# Nanobody mutations against a Prevotellaceae acyl carrier protein

Target, acyl carrier protein from Prevotellaceae: MSRQQEIAQIVLEILEEPISEKSINEIINSQNITDMGMTSLNMVMFIVELENKYDCKIDITGLCTKDMHTVAGWCKLIDKVITK

Starting nanobody, numbered sequentially along the chain: QVQLVESGGGVVQPGRSLRLSCAASGSTDSIRKMGWYRQAPGKQRELVASILIRFNYINYADSVKGRFTISRDNSKNTMYLQMNSLKPEDTAVYYCYARALEEDDEGDTVAREYWGQGTQVTVSS

This is the structural model for those sequences.
């Protein structure tokens, strides 16, 4: 599974409300995953899961909000953290 | 595919307890979230409690915090809802819920949702 697919799967797992047949590809292609039902709590849980999965620490105080809107943006943030 | 069967509903007096059970069968390894929803007559179905399985994260509706406890027995694919200090406003049909990640015909991963048939809980004198 690619890193984009791994991140998108986490999004599918943590969305709070019942969802009707959303796919990984819909999440990967979304221009704004926060509009798909991510609450502040879901976002914190998402970040903690990324830190655990990739054994890293994510400092959100300096993050660009548009990178946090897409799976590709999160992939770039994580690639910077773990390849160093 | 996942099938969910609830049991344990009934009629009880205020202040008493009930324990609901939900047995999951079928493709249970694909389940990522389980929970309980309830629907009172004339109201929308509302979340009572849920478990995000891989995260061991439990969420409760504010109206049931401190009174209800959700738990799972992983070895039996069974989820429980312990309902203590029951109130008349807890009267509803309680539904077991699961979210599973499954593959469609094209091999894409999709989230699918499953519901039990419901079990009636009535709290009245």

Every structure and every change in binding described here is a computed prediction, not a measurement.

## CDR3 along the target's loop and strand

The first step, E113D in the binder's CDR3, scores level with the starting design, which remains the working design. Like glutamate, the shorter aspartate rests on target P18 and I19 and hydrogen-bonds to the I19 backbone. Binder R99 and D108 shed some contacts, at no evident cost.

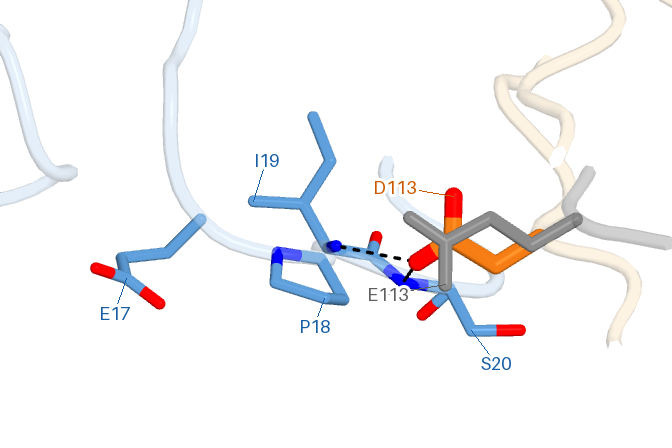
E113D beside target P18, I19 and S20, with the old side chain gray, the new one orange and target residues blue. Each close-up shows one of several predicted models, with close polar atoms joined by dashes; only those that persist from model to model count as bonds in the text.

A111V, also in CDR3, scores far below the working design. Binder A111 touches target I19 and forms backbone hydrogen bonds with target E21 and K22. The variant cannot be placed reliably, so its contacts are unknown, but a branched side chain may be too bulky where the two backbones meet.

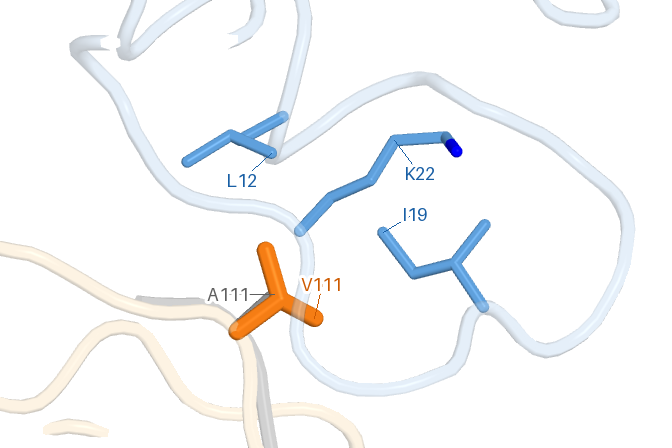
A111V superposed on the earlier pose, near target L12, I19 and K22.

With T109I in CDR3, the variant scores above the working design and replaces it. Both side chains lie against target I24, and the backbone pairing with that residue persists. Isoleucine probably offers this nonpolar neighbor a better surface than threonine, with its hydroxyl, can. Next door, binder D108 gains a hydrogen bond to the target N25 backbone.

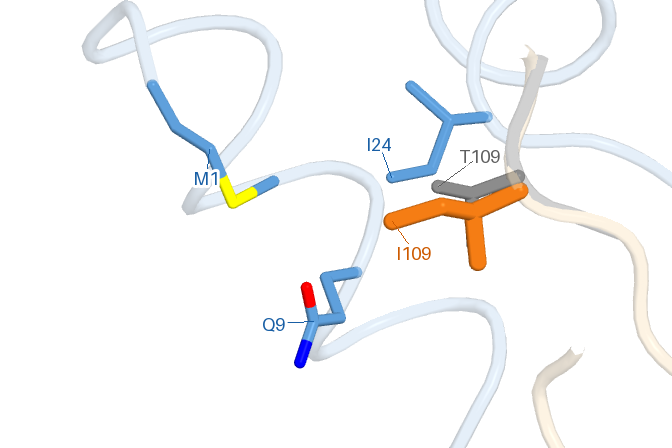
T109I with target M1, Q9 and I24.

A111G scores below the working design and is dropped. Glycine keeps the backbone bond to target K22 but loses the one to E21, along with the methyl contact on I19. Those losses appear to outweigh new contacts from binder K33 and Y37 to the target's loop.

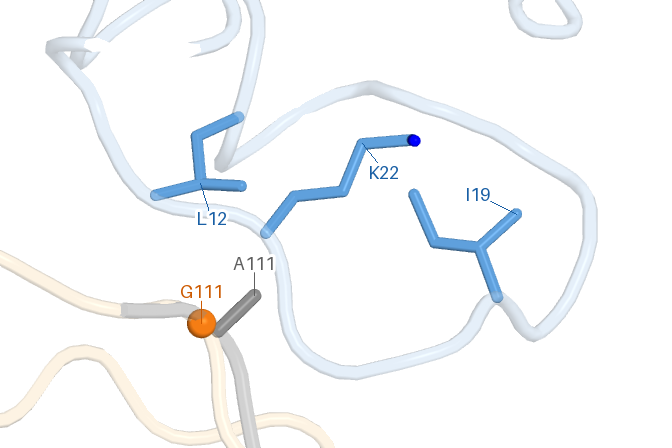
A111G with target L12, I19 and K22.

## The three CDRs around the target's helices and loop

The next step combines L52P in CDR2 with L101Y and D108N in CDR3, and scores far below the working design. Before mutation, binder L52 lies on target M45, binder L101 covers target Q9, L12 and E13, and binder D108 hydrogen-bonds to target S23 and N25. No dependable arrangement emerges afterward. Proline could distort CDR2 and tyrosine could crowd the target helix, but the effects cannot be separated.

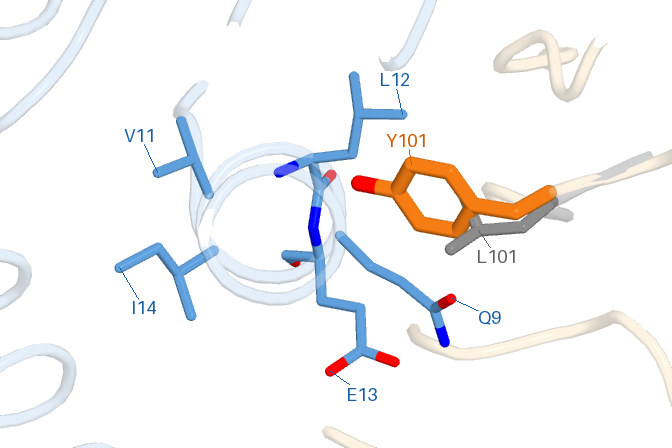
L101Y laid onto the earlier pose, by target Q9, L12 and E13.

R99I with D108S, both in CDR3, also scores far below, and the binder's placement is again uncertain. Binder R99 normally hydrogen-bonds to the backbone of target L12, E13 and L15, forms a salt bridge with E17 and leans on I19. Arginine suits the exposed carbonyls at a helix end, whereas isoleucine has no side-chain donor to offer them. This is the likelier cause, although D108S may contribute.

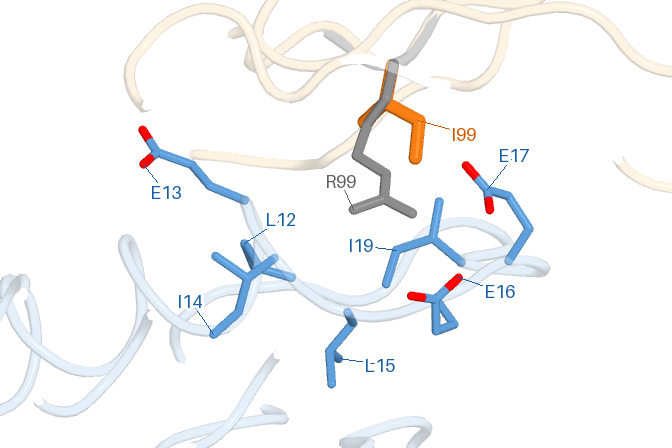
R99I laid onto the earlier pose, amid target L12, E13, L15, E17 and I19.

Together, M34V in CDR1 and A111G and E113D in CDR3 score above the working design, and all three are carried forward. Binder position 34 has no persistent target contact with either side chain, and G111 again pairs only with target K22. Binder D113 now rests on target P18, I19 and S20, adding side-chain and backbone hydrogen bonds to the S20 backbone.

Neither CDR3 mutation helps in its earlier test. Glycine may let the loop settle so that aspartate reaches further along the target, or V34 may act from within the nanobody; no variant distinguishes these possibilities.

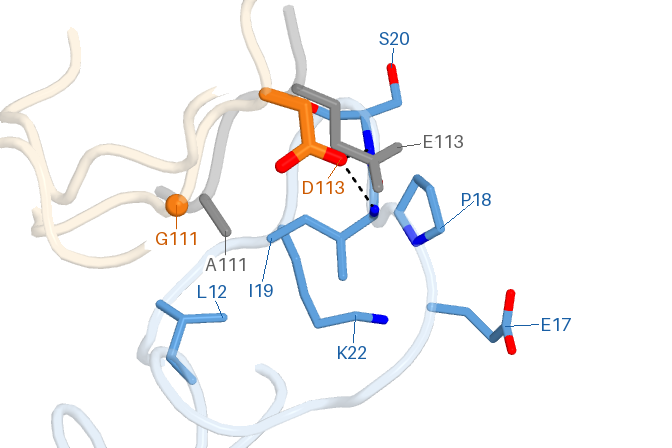
E113D and A111G along target P18, I19, S20 and K22.

F55L in CDR2 scores below the working design. The binder's phenylalanine spans target I14, M45 and E49, while leucine gives up I14 and touches V48 instead. Neighboring binder R54 also loses its salt bridge to target E49. The broad ring seems better able to cover this partly hydrophobic patch and may help position the arginine.

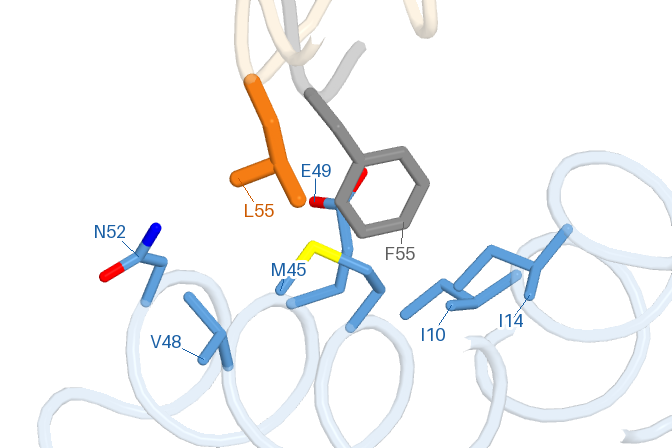
F55L among target I14, M45, V48 and E49.

## CDR3 at the target's strand

The CDR3 pair I109T and V110Q scores below the working design. Threonine at binder position 109 retains target I24 but not Q9, and glutamine at 110 retains target S23 but not E21. Binder D113 also loses part of its hold on target S20. The result agrees with the earlier preference for isoleucine, though glutamine may share responsibility.

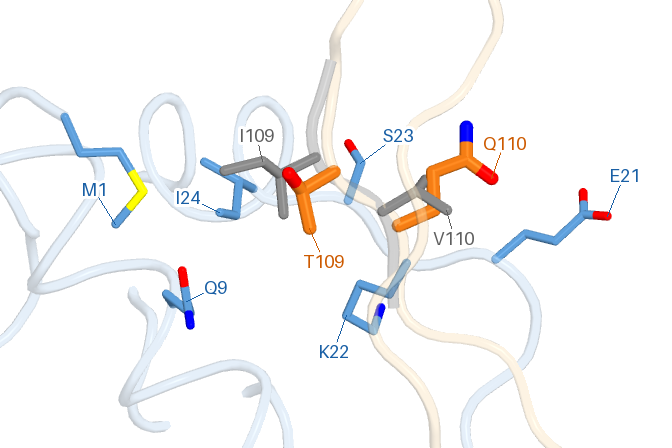
I109T and V110Q with target Q9, E21, S23 and I24.

When R112S and D113A are made in CDR3, the variant scores far below the working design. Binder R112 loses its salt bridge to target E21, and alanine at 113 makes none of the aspartate's hydrogen bonds to the target I19 and S20 backbone. Both small replacements only graze the target. Removing adjacent polar anchors together plausibly loosens this whole stretch.

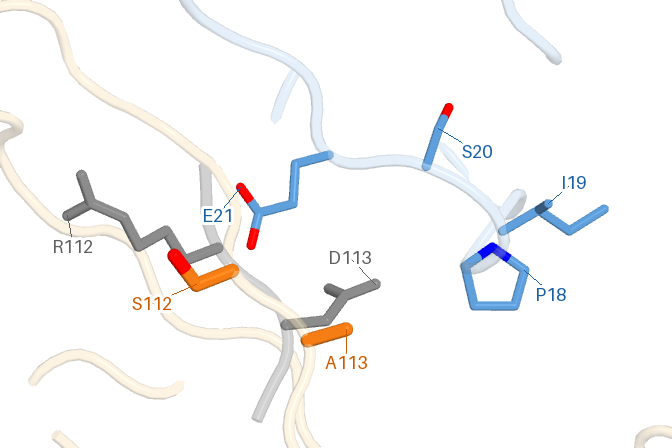
D113A and R112S opposite target P18, I19, S20 and E21.

## The target's acidic residues and their neighbors

R32N in CDR1, R54Y in CDR2 and L101Y in CDR3 together score far below the working design, with no reliable model of the complex. The mutations remove the salt bridges from binder R32 to target E13 and from binder R54 to target E13 and E49. Losing positive charge opposite these glutamates is a reasonable explanation. However, L101Y also appears in an earlier variant that fares as poorly, so its bulk may matter too.

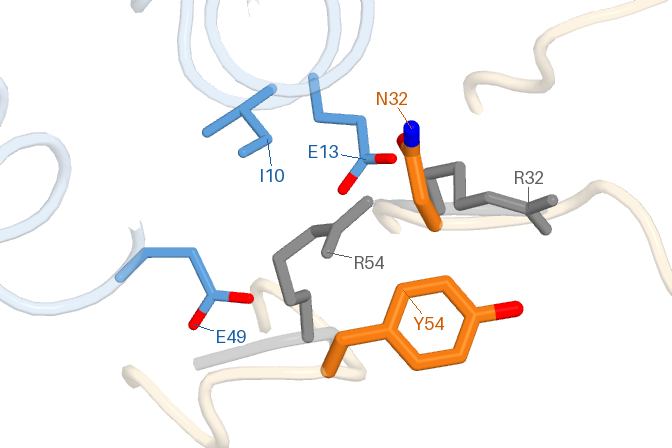
R54Y and R32N superposed on the earlier pose, near target E13 and E49.

A CDR3 step of L101S, D108E and R112H scores below the working design. Serine at binder position 101 only brushes target Q9 and L12, where leucine fits snugly. Histidine at 112 still touches target E21 but forms no salt bridge, and binder D113 loses contacts with target S20. The longer E108 gains hydrogen bonds to target S23 and N25, apparently too little to compensate.

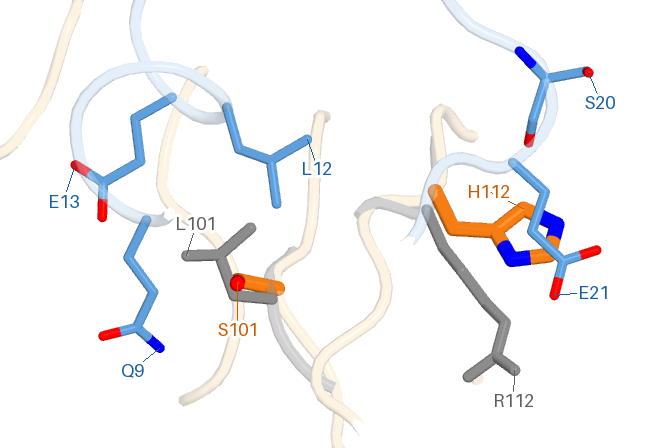
R112H and L101S with target Q9, L12, E13 and E21.

V110W in CDR3 scores about the same as the working design and is set aside. Tryptophan adds target K22 to the valine's contacts with E21 and S23. This binder position evidently has room for a large ring, but the wider contact brings no clear gain here.

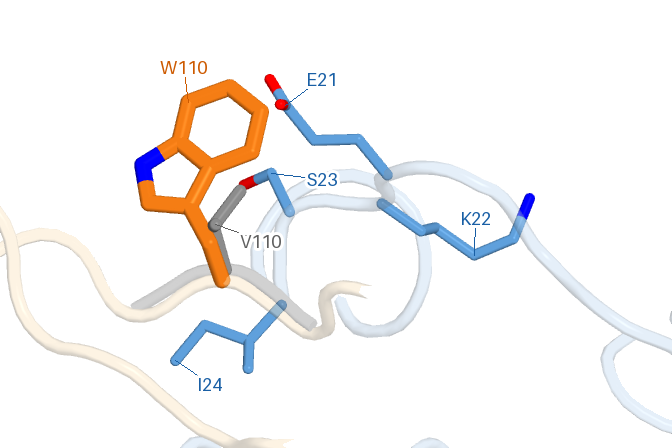
V110W along target E21, K22 and S23.

In CDR2, L52R with N59I scores far below the working design. Arginine at binder position 52 keeps target M45 and gains a salt bridge to E16, but abandons I14. Isoleucine at 59 loses the asparagine's hydrogen bond to target E16 and finds no lasting partner, while binder F55 comes away from target M45. A charge beside the hydrophobic patch may cost more than its salt bridge returns, although the lost hydrogen bond could also contribute.

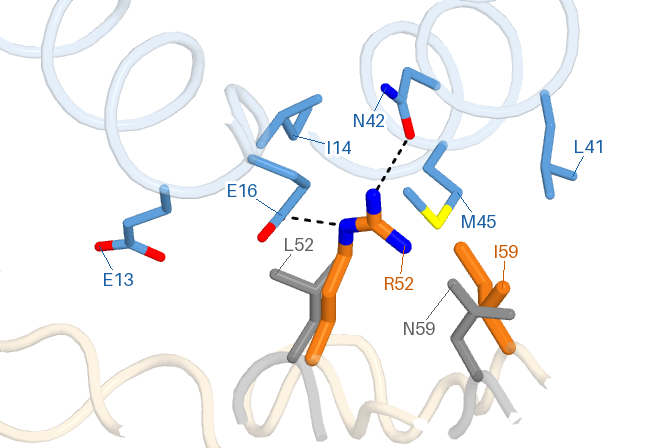
L52R and N59I near target I14, E16 and M45.

## CDR3 between the target's helix and strand

L101I with V110W, both in CDR3, scores above the working design and takes its place. Binder W110 again covers target E21, K22 and S23. Binder I101 keeps target Q9 and L12 but releases E13, which now touches binder F55 and loses its salt bridge to binder R32. Because V110W alone is neutral, the gain points to L101I, by itself or in concert with the tryptophan. Isoleucine's shape may fit the helix better, though the contacts do not show why.

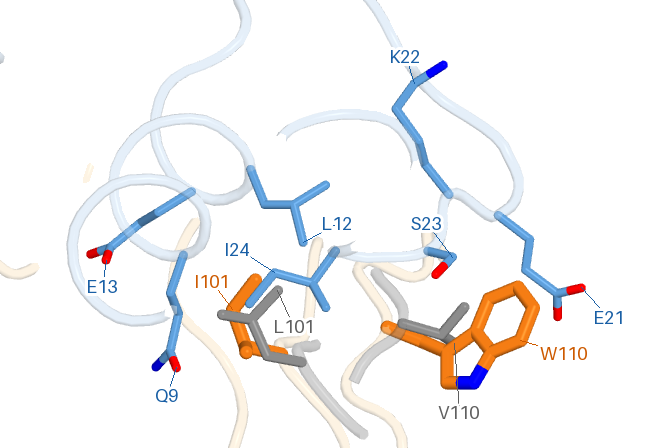
V110W and L101I with target Q9, L12, E13, E21, K22 and S23.

G111R in CDR3 scores far below the working design. The arginine preserves the backbone pairing with target K22, touches L12 and hydrogen-bonds to the backbone of L12, L15 and E17. Binder R99 already uses those same residues, so a second arginine may crowd the site and concentrate like charge. Binder K33 also loses its hydrogen bonds to the target L15 and E16 backbone. As with valine, a larger side chain seems poorly tolerated here.

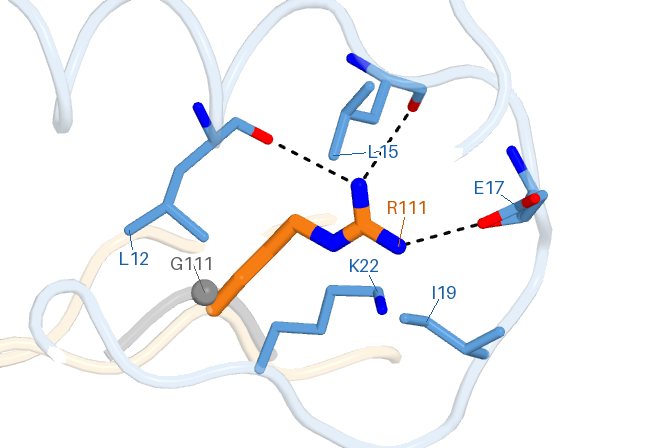
G111R among target L12, L15, E17, I19 and K22.

## What the target asks of a binder

The best design carries M34V, L101I, T109I, V110W, A111G and E113D. It scores far above the starting nanobody, and its interface is predicted with confidence.

Final sequence: QVQLVESGGGVVQPGRSLRLSCAASGSTDSIRKVGWYRQAPGKQRELVASILIRFNYINYADSVKGRFTISRDNSKNTMYLQMNSLKPEDTAVYYCYARAIEEDDEGDIWGRDYWGQGTQVTVSS

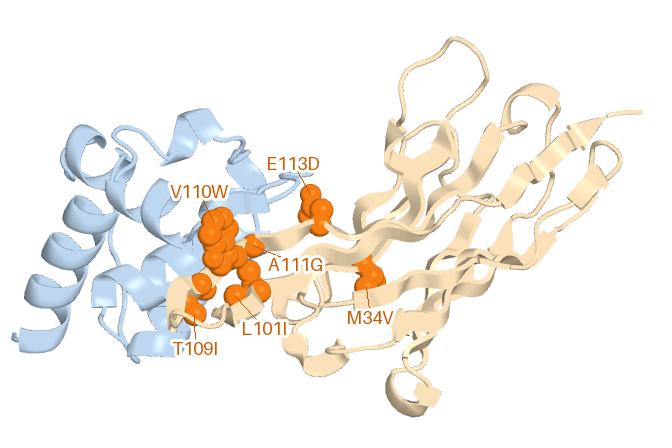
The final complex, with the target pale blue, the binder pale orange and side chains that differ from the start as orange spheres.

The predictions favor a CDR3 that follows the target backbone from I19 to I24. Binder position 109 prefers isoleucine to threonine against target I24, and 110 accepts valine or tryptophan. Position 111 needs to stay small, with glycine favored only in the company of V34 and D113. Binder R112 pairs with target E21, and an acidic residue at 113 hydrogen-bonds to the target's loop backbone.

Around the target's helices, the predictions favor keeping binder R99 and K33 as donors to the backbone between target L12 and E17, binder N59 opposite target E16, and binder R32 and R54 near target E13 and E49. Nonpolar cover comes from binder L52 and F55 on target I14 and M45, and from a medium-sized aliphatic residue at binder position 101 on target Q9 and L12. Several of these preferences rest on combined mutations and are correspondingly less certain.

The changes to avoid are bulk at binder position 111, leucine in place of the ring at 55 and, more tentatively, proline or arginine at 52, tyrosine or serine at 101, and removal of the charged anchors. New salt bridges or hydrogen bonds do not ensure stronger predicted binding when they disturb contacts already in place.